The target was a bacterial stress-response A/B barrel domain-containing protein.

Target sequence: MLETGPVGKVRNACKRCKIGLEMLVHIVCWKYTPETTPAQREEHIARLRVLPNIIPNIVSFEVGADVLHLERSFDTGLVVKYPDRADLDLYTDHPEHQKVAALGKEIADKVVSVDFFV

Starting antibody Fv (heavy chain H: and light chain L:, each numbered sequentially): VH: QVQLQQSGPRLVRPSQTLSLTCAISGDSVSSSSALWSWIRQSPSRGLEWLGRTYVGYPWKNDYAVSVKSRITVNPDTSRNQFTLQLNSVTPEDTALYYCARGSEDNNTFSHVRLDYWGQGTLVTVSS VL: QSALTQPASVSGSPGQSITISCTGTSSDKVDFDYVNWYQQHPDKAPKVLLYEVSKRPSGVSSRFSGSKSGNTASLTISGLQAEDQADYHCSSRLGKHQFVFGGGTKLTVL

Predicted starting complex, target first:
Amino acid sequence: MLETGPVGKVRNACKRCKIGLEMLVHIVCWKYTPETTPAQREEHIARLRVLPNIIPNIVSFEVGADVLHLERSFDTGLVVKYPDRADLDLYTDHPEHQKVAALGKEIADKVVSVDFFV
Amino acid sequence: QVQLQQSGPRLVRPSQTLSLTCAISGDSVSSSSALWSWIRQSPSRGLEWLGRTYVGYPWKNDYAVSVKSRITVNPDTSRNQFTLQLNSVTPEDTALYYCARGSEDNNTFSHVRLDYWGQGTLVTVSS
Amino acid sequence: QSALTQPASVSGSPGQSITISCTGTSSDKVDFDYVNWYQQHPDKAPKVLLYEVSKRPSGVSSRFSGSKSGNTASLTISGLQAEDQADYHCSSRLGKHQFVFGGGTKLTVL
């Protein structure tokens, strides 16, 4: 209804386009080893926070240390949104992401993730 | 198919350095999912994990406490292989030496199984 | 001395079930969620049989099963066959950066 013809009076998002509710959410949590120092944890978070400045097509990027410290809690959490699966794959395969992933692999004891559309 | 082919001397004199090479085909030594390992086996000690190398920035190593003062494990990316050096050997280091690929499932990073093995090299340390 | 203890030998007859144990001697250090089992025939390299306690790689018979309780992991071989005669090794980690094997168990099929 809002979209008519090629160049009519349409000023906003295409109404026949896919409305932007199908983004891909990527959630990762790390549990560090007992030997991992506070400085190593801070470095890991800091290097994760740099990634959206160098990897394109990231809609939102949040990373931080856990504050509740429950028995079920992990230590660091990441939430990233991408437009689609291709952009998640671009992030995953990016050389700079792979360097940060290698650090995470070295200092974490457990890593869990979930990926879903919204 | 991943294959590991070992080479190196089979006789080493006491106090010298034991050096072995493991050539990799069907995979890259620079694979971020692999932990390239050395294990030895003797009648008195059974299987004994010695150490490993894996991709990091810089490259990383883990060594068994029992040998960490004498062991070095290095990648060779240009030849797609990795090496073991064990310094100051004694007859107690006589064993069948294996290289192996350690693998992880997905994001656990701590779940390592040794899924590909070389055929072994019997190294004798004697004068 | 290894942090994991296995019996030196076990025997059984064809068709029987047998169990091989792997017990922590310093139980606070060994992570029994990460126990692996390896089968080794004479003059051959070990082959992974089970990982993460009970997971089977592709191509490993369902006759092999694994479990854990407390500081002990167990490998059970049901329907014992002559070709199961081999050495069996458990392994686990001692924290993230140390890997350890048990002493090994010789299985004889009578």

All structures and binding outcomes described here were predicted by computation, and none was measured in an assay.

## Design 1

Three edits were combined: H:Val55 to Tyr and H:Gly56 to Ile in CDR-H2, and L:Gly95 to Arg in CDR-L3. None of the original residues touched the target consistently. For predicted binding, the combination was beneficial, and it became the baseline for further edits.

H:Ile56 lay against target Ala102 and Glu106, L:Arg95 grazed target Glu35, and H:Tyr55 made no lasting contact. Elsewhere, H:Tyr54 gained a hydrogen bond to target Glu106 and H:Phe109 a main-chain bond to target Lys105, while some other contacts lapsed. The gain could not be assigned to any one edit.

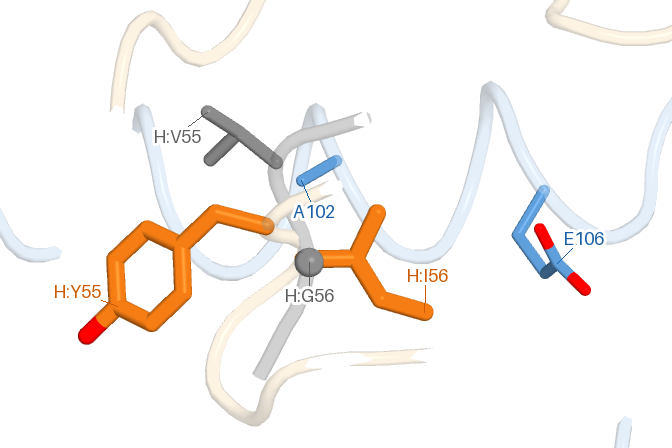
H:Gly56 to Ile and H:Val55 to Tyr are shown with target Ala102 and Glu106, with old side chains gray, new ones orange and target residues blue. The close-ups each come from a single predicted structure, whose polar contacts are dashed; a bond that most other predictions lack is treated as absent in the text.

## Design 2

The edit H:Asp105 to Ile changed a CDR-H3 residue with no stable target contact. Per the model, it probably boosted affinity, and it was carried forward.

The isoleucine made no stable contact either, but neighboring H:Asn106 now met target Lys110 and formed a backbone hydrogen bond with target Val111. H:Phe109 reached target Ala102, while L:Arg93 lost its salt bridge to target Asp109. The benefit was presumably indirect, perhaps arising from a change in loop shape or charge.

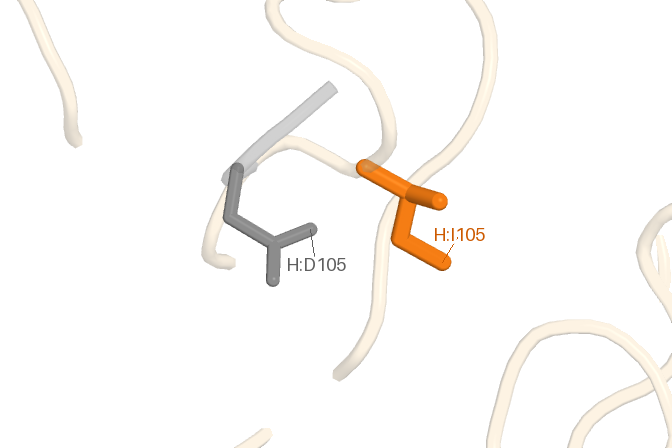
H:Asp105 to Ile is shown with the old binder superposed on the new pose and no target residue near enough to draw.

## Design 3

The edit H:Asn106 to Asp altered the CDR-H3 residue that rested against target Lys110 and paired with the backbone of target Val111. In this variant, predicted recognition of the target was poorer, and the baseline was kept.

The aspartate preserved both contacts. L:Arg93 regained its salt bridge to target Asp109 and L:His97 bonded to target Glu106, but H:Phe109 left target Ala102. Since Asp and Asn are similar in shape, the penalty may have come from placing a negative charge near target Asp109.

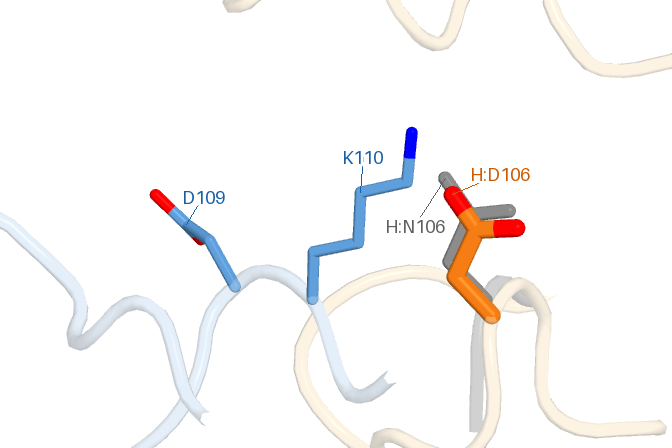
H:Asn106 to Asp is shown with target Asp109 and Lys110.

## Design 4

In CDR-H3, H:Asn107 to Gln lengthened a side chain that hydrogen-bonded to the backbone of target Val111. The variant's computed binding was weaker than that of the baseline, and the edit was dropped.

The glutamine only brushed target Lys105 and Val111. H:Asn106 lost its contacts with target Lys110 and Val111, and H:Tyr57 its hydrogen bond to target Gln98. The extra methylene probably displaced the amide and unsettled the loop's pairing with the target strand.

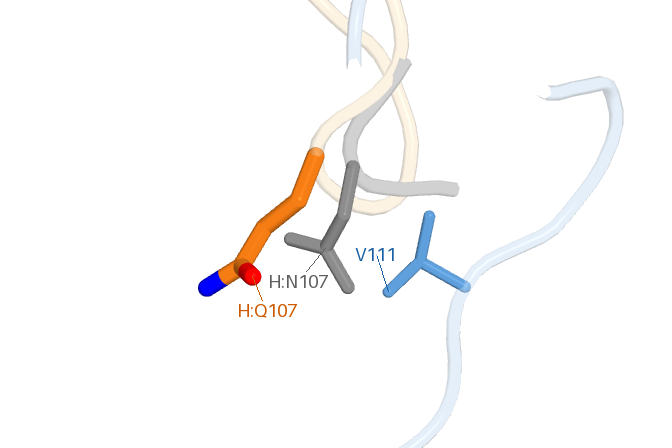
H:Asn107 to Gln is shown with target Val111.

## Design 5

The edit H:Tyr57 to Glu replaced a CDR-H2 ring that lay across target Gln98, Lys99 and Ala102 and hydrogen-bonded to the first of these. For modelled binding, it was very harmful and was not retained.

The glutamate formed a salt bridge with target Lys99 but covered neither of the other two residues, and H:Tyr54 lost its bond to target Glu106. An ion pair apparently could not replace broad aromatic coverage of this helix.

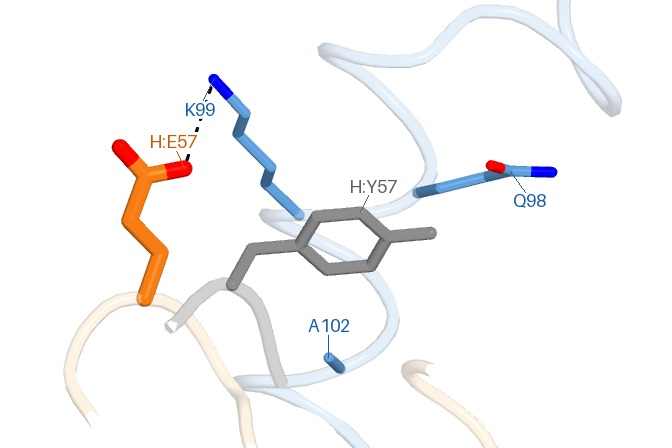
H:Tyr57 to Glu is shown with target Gln98, Lys99 and Ala102.

## Design 6

In CDR-L3, L:Arg93 to Tyr replaced a residue that formed a salt bridge with target Glu35 in the baseline. Per the model, the edit probably lowered affinity sharply, and the baseline stood.

The variant could not be placed reliably on the target, so its contacts were unknown. Loss of a positive charge beside an acidic loop residue was a plausible cause, as was poor accommodation of the rigid ring.

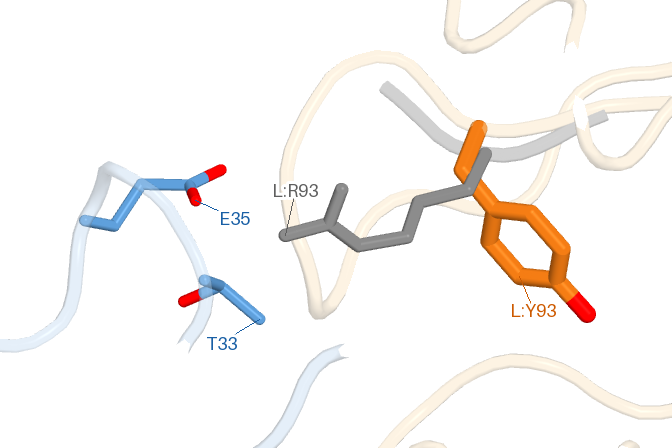
L:Arg93 to Tyr is superposed on the baseline pose, with target Thr33 and Glu35.

## Design 7

This design combined H:Lys60 to Ser in CDR-H2, H:Asn106 to Asp in CDR-H3 and L:Arg95 to Thr in CDR-L3. The lysine had formed a salt bridge with target Glu106, the asparagine had engaged target Lys110 and Val111, and the arginine had leaned on target Glu35. Predicted recognition was much poorer in this variant, and none of the edits was kept.

H:Ser60 scarcely reached target Glu106, and H:Asp106 only skimmed target Asp109, although L:Thr95 still met target Glu35. Each edit made the binder more negative near an acidic target residue, which may explain the result, but their contributions were not separated.

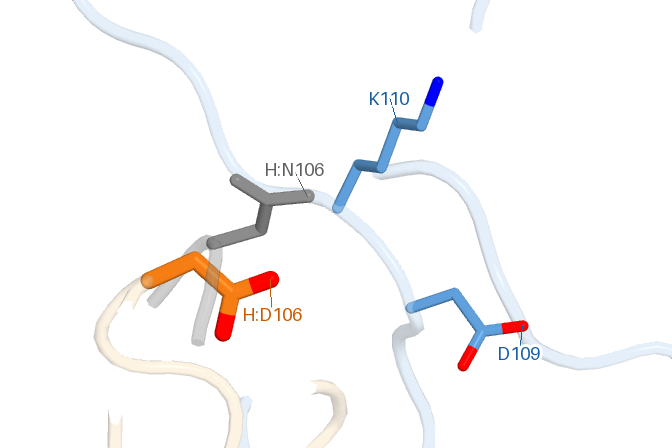
H:Asn106 to Asp is shown beside target Asp109 and Lys110.

## Design 8

The edit L:Lys96 to Tyr changed a CDR-L3 residue whose backbone hydrogen-bonded to target Glu35. This variant's modelled binding was stronger than that of the baseline, which it replaced.

The tyrosine kept the backbone bond and also settled against target Glu35. The added contact surface probably accounted for the gain, suggesting that packing mattered more than positive charge at this position.

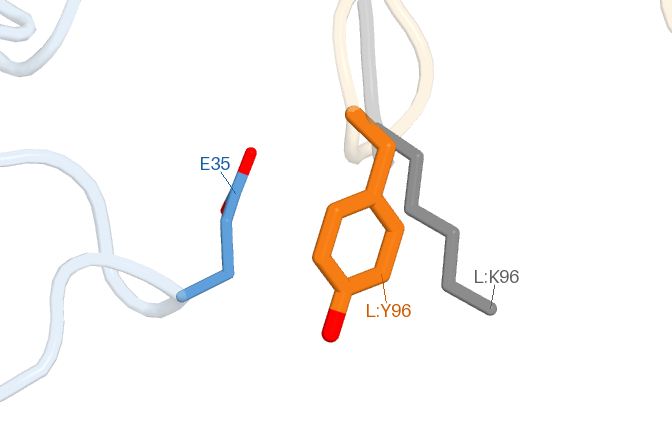
L:Lys96 to Tyr is shown with target Glu35.

## Design 9

H:Asn106 to Asp was applied to the baseline carrying L:Tyr96, where the asparagine still touched target Lys110 and paired with target Val111. The binder's predicted hold on the target was much weaker, and the asparagine stayed.

This time the backbone bond was lost, leaving only marginal contact with target Asp109, Lys110 and Val111. L:Tyr34 and L:His97 also lost bonds to the target backbone. Repulsion from target Asp109 was again a reasonable inference, despite the adjacent lysine.

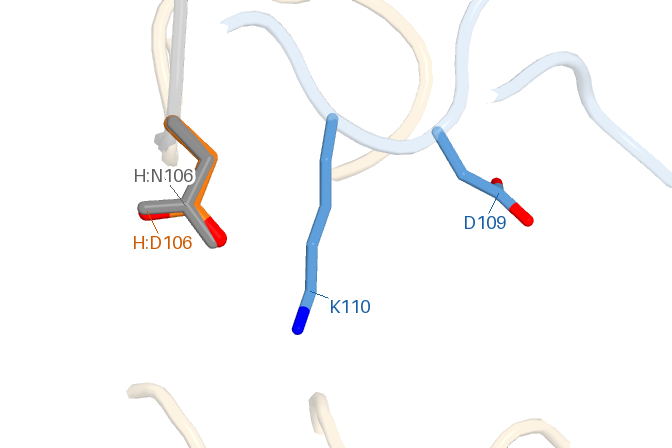
H:Asn106 to Asp is drawn with target Asp109 and Lys110.

## Design 10

The edits were H:Tyr54 to Lys and H:Lys60 to Val in CDR-H2, and H:Phe109 to Val in CDR-H3. The first two residues had held target Glu106 by a hydrogen bond and a salt bridge, respectively, and the phenylalanine had covered target Ala102, Lys105 and Glu106. For computed binding, the set was severely harmful, and it was discarded.

No dependable pose emerged. Replacing several partners of target Glu106 together may have undermined the grip on the helix, although no single edit could be blamed.

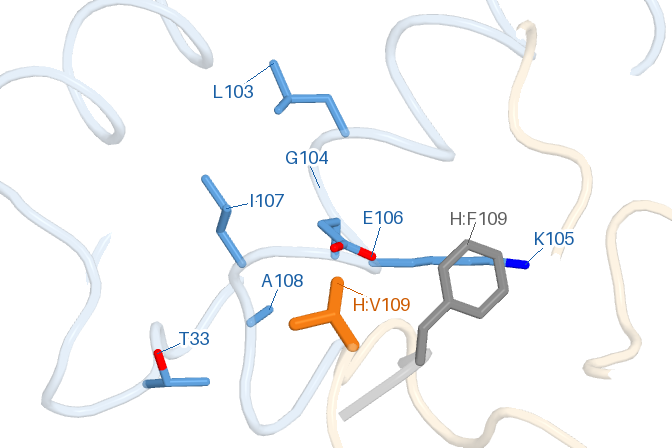
H:Phe109 to Val is superposed on the baseline pose, with target Thr33 and Leu103 through Ala108.

## Design 11

In CDR-L3, L:Arg95 to Lys exchanged the basic residue lying against target Glu35. Per the model, the edit probably lowered affinity, so the arginine was retained.

The lysine made only glancing contact with target Glu35, and H:Tyr57 drew away from target Ala102. With charge conserved, the difference probably lay in the reach and flat surface of the guanidinium group.

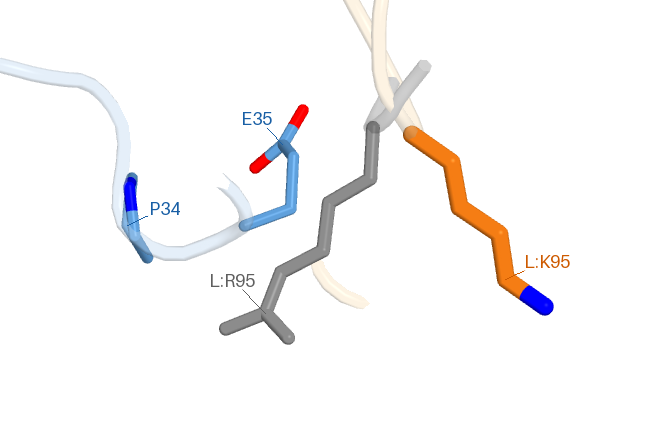
L:Arg95 to Lys is shown with target Pro34 and Glu35.

## Design 12

The edit H:Ile56 to Gly removed a CDR-H2 side chain that rested on target Ala102, restoring the starting residue. In this variant, the binder's predicted hold was stronger, and the edit was adopted.

The glycine hardly touched target Ala102 and Glu106. H:Tyr54 lost its contacts with target Glu106, and H:Tyr57 its hydrogen bond to target Gln98, so the contacts did not explain the gain. Glycine may have allowed a less strained loop conformation.

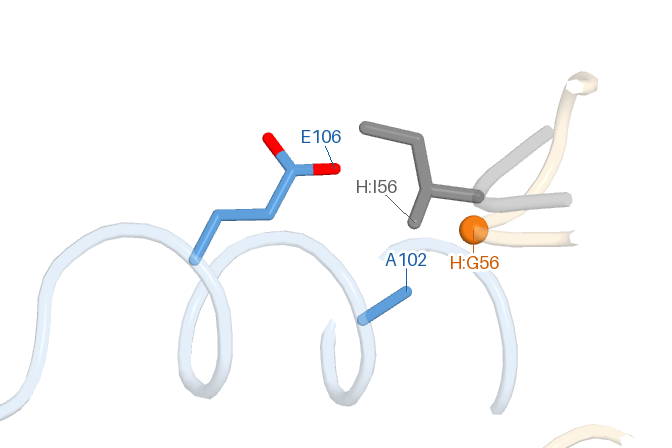
H:Ile56 to Gly is shown with target Ala102 and Glu106.

## Design 13

In CDR-H3, H:Thr108 to Tyr enlarged a residue nestled against target Ala108, Asp109 and Lys110. Expected binding was far weaker than that of the baseline, and the edit was rejected.

The model gave no trustworthy arrangement of the complex. The ring was probably too large for a position so close to the target strand.

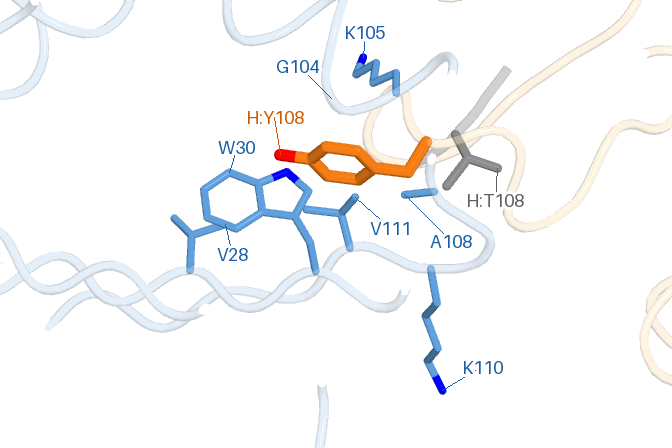
H:Thr108 to Tyr is superposed on the baseline pose, with target residues including Trp30, Lys105, Ala108 and Val111.

## Design 14

The edit H:Phe109 to Glu replaced the CDR-H3 residue that covered target Ala102, Lys105 and Glu106 and shared a main-chain hydrogen bond with that lysine. Its predicted effect was a far weaker hold on the target, and the baseline was unchanged.

The binding geometry was too uncertain to assign contacts. The edit probably sacrificed nonpolar packing while bringing a like charge toward target Glu106.

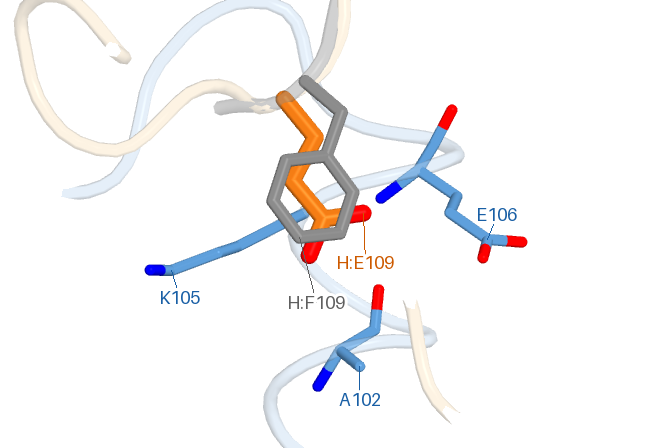
H:Phe109 to Glu is superposed on the baseline pose, with target Ala102, Lys105 and Glu106.

## Final design and target preferences

Design 12 ranked highest, with a confidently modelled interface and far better predicted binding than the start. It carried H:Val55 to Tyr, H:Asp105 to Ile, L:Gly95 to Arg and L:Lys96 to Tyr.

Final sequence: VH: QVQLQQSGPRLVRPSQTLSLTCAISGDSVSSSSALWSWIRQSPSRGLEWLGRTYYGYPWKNDYAVSVKSRITVNPDTSRNQFTLQLNSVTPEDTALYYCARGSEINNTFSHVRLDYWGQGTLVTVSS VL: QSALTQPASVSGSPGQSITISCTGTSSDKVDFDYVNWYQQHPDKAPKVLLYEVSKRPSGVSSRFSGSKSGNTASLTISGLQAEDQADYHCSSRLRYHQFVFGGGTKLTVL

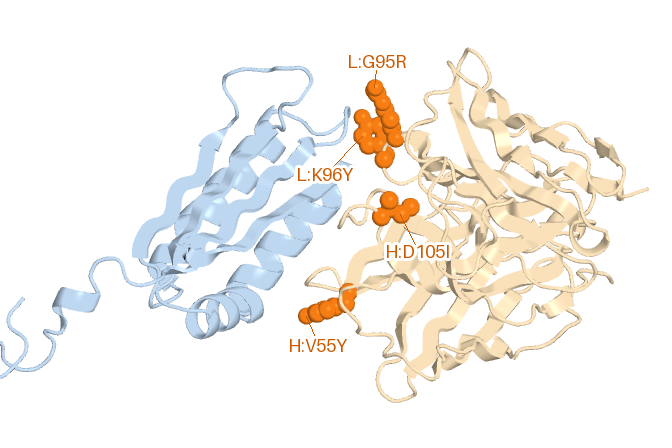
The final complex is shown with the target pale blue, the binder pale orange and side chains that differ from the start as orange spheres.

Along the target's helical surface from Gln98 to Glu106, the predictions favored aromatic rings at H:57 and H:109. Complementary charges accompanied them, with H:Lys60 facing target Glu106 and H:Glu104 facing target Lys105, although neither was edited alone. Against target Ala108 to Val111, they favored compact, neutral polar residues: Asn at H:106 and H:107 for bonds to the backbone, and Thr at H:108 for close packing. Around target Glu35, they favored Arg at L:93 and L:95 and Tyr at L:96. At the margins, Gly was preferred to Ile at H:56, and Ile to Asp at H:105.

The predictions disfavored acidic residues at H:57, H:106 and H:109, a longer amide at H:107, a bulky ring at H:108, and the tested replacements of either CDR-L3 arginine, including the charge-conserving lysine at L:95.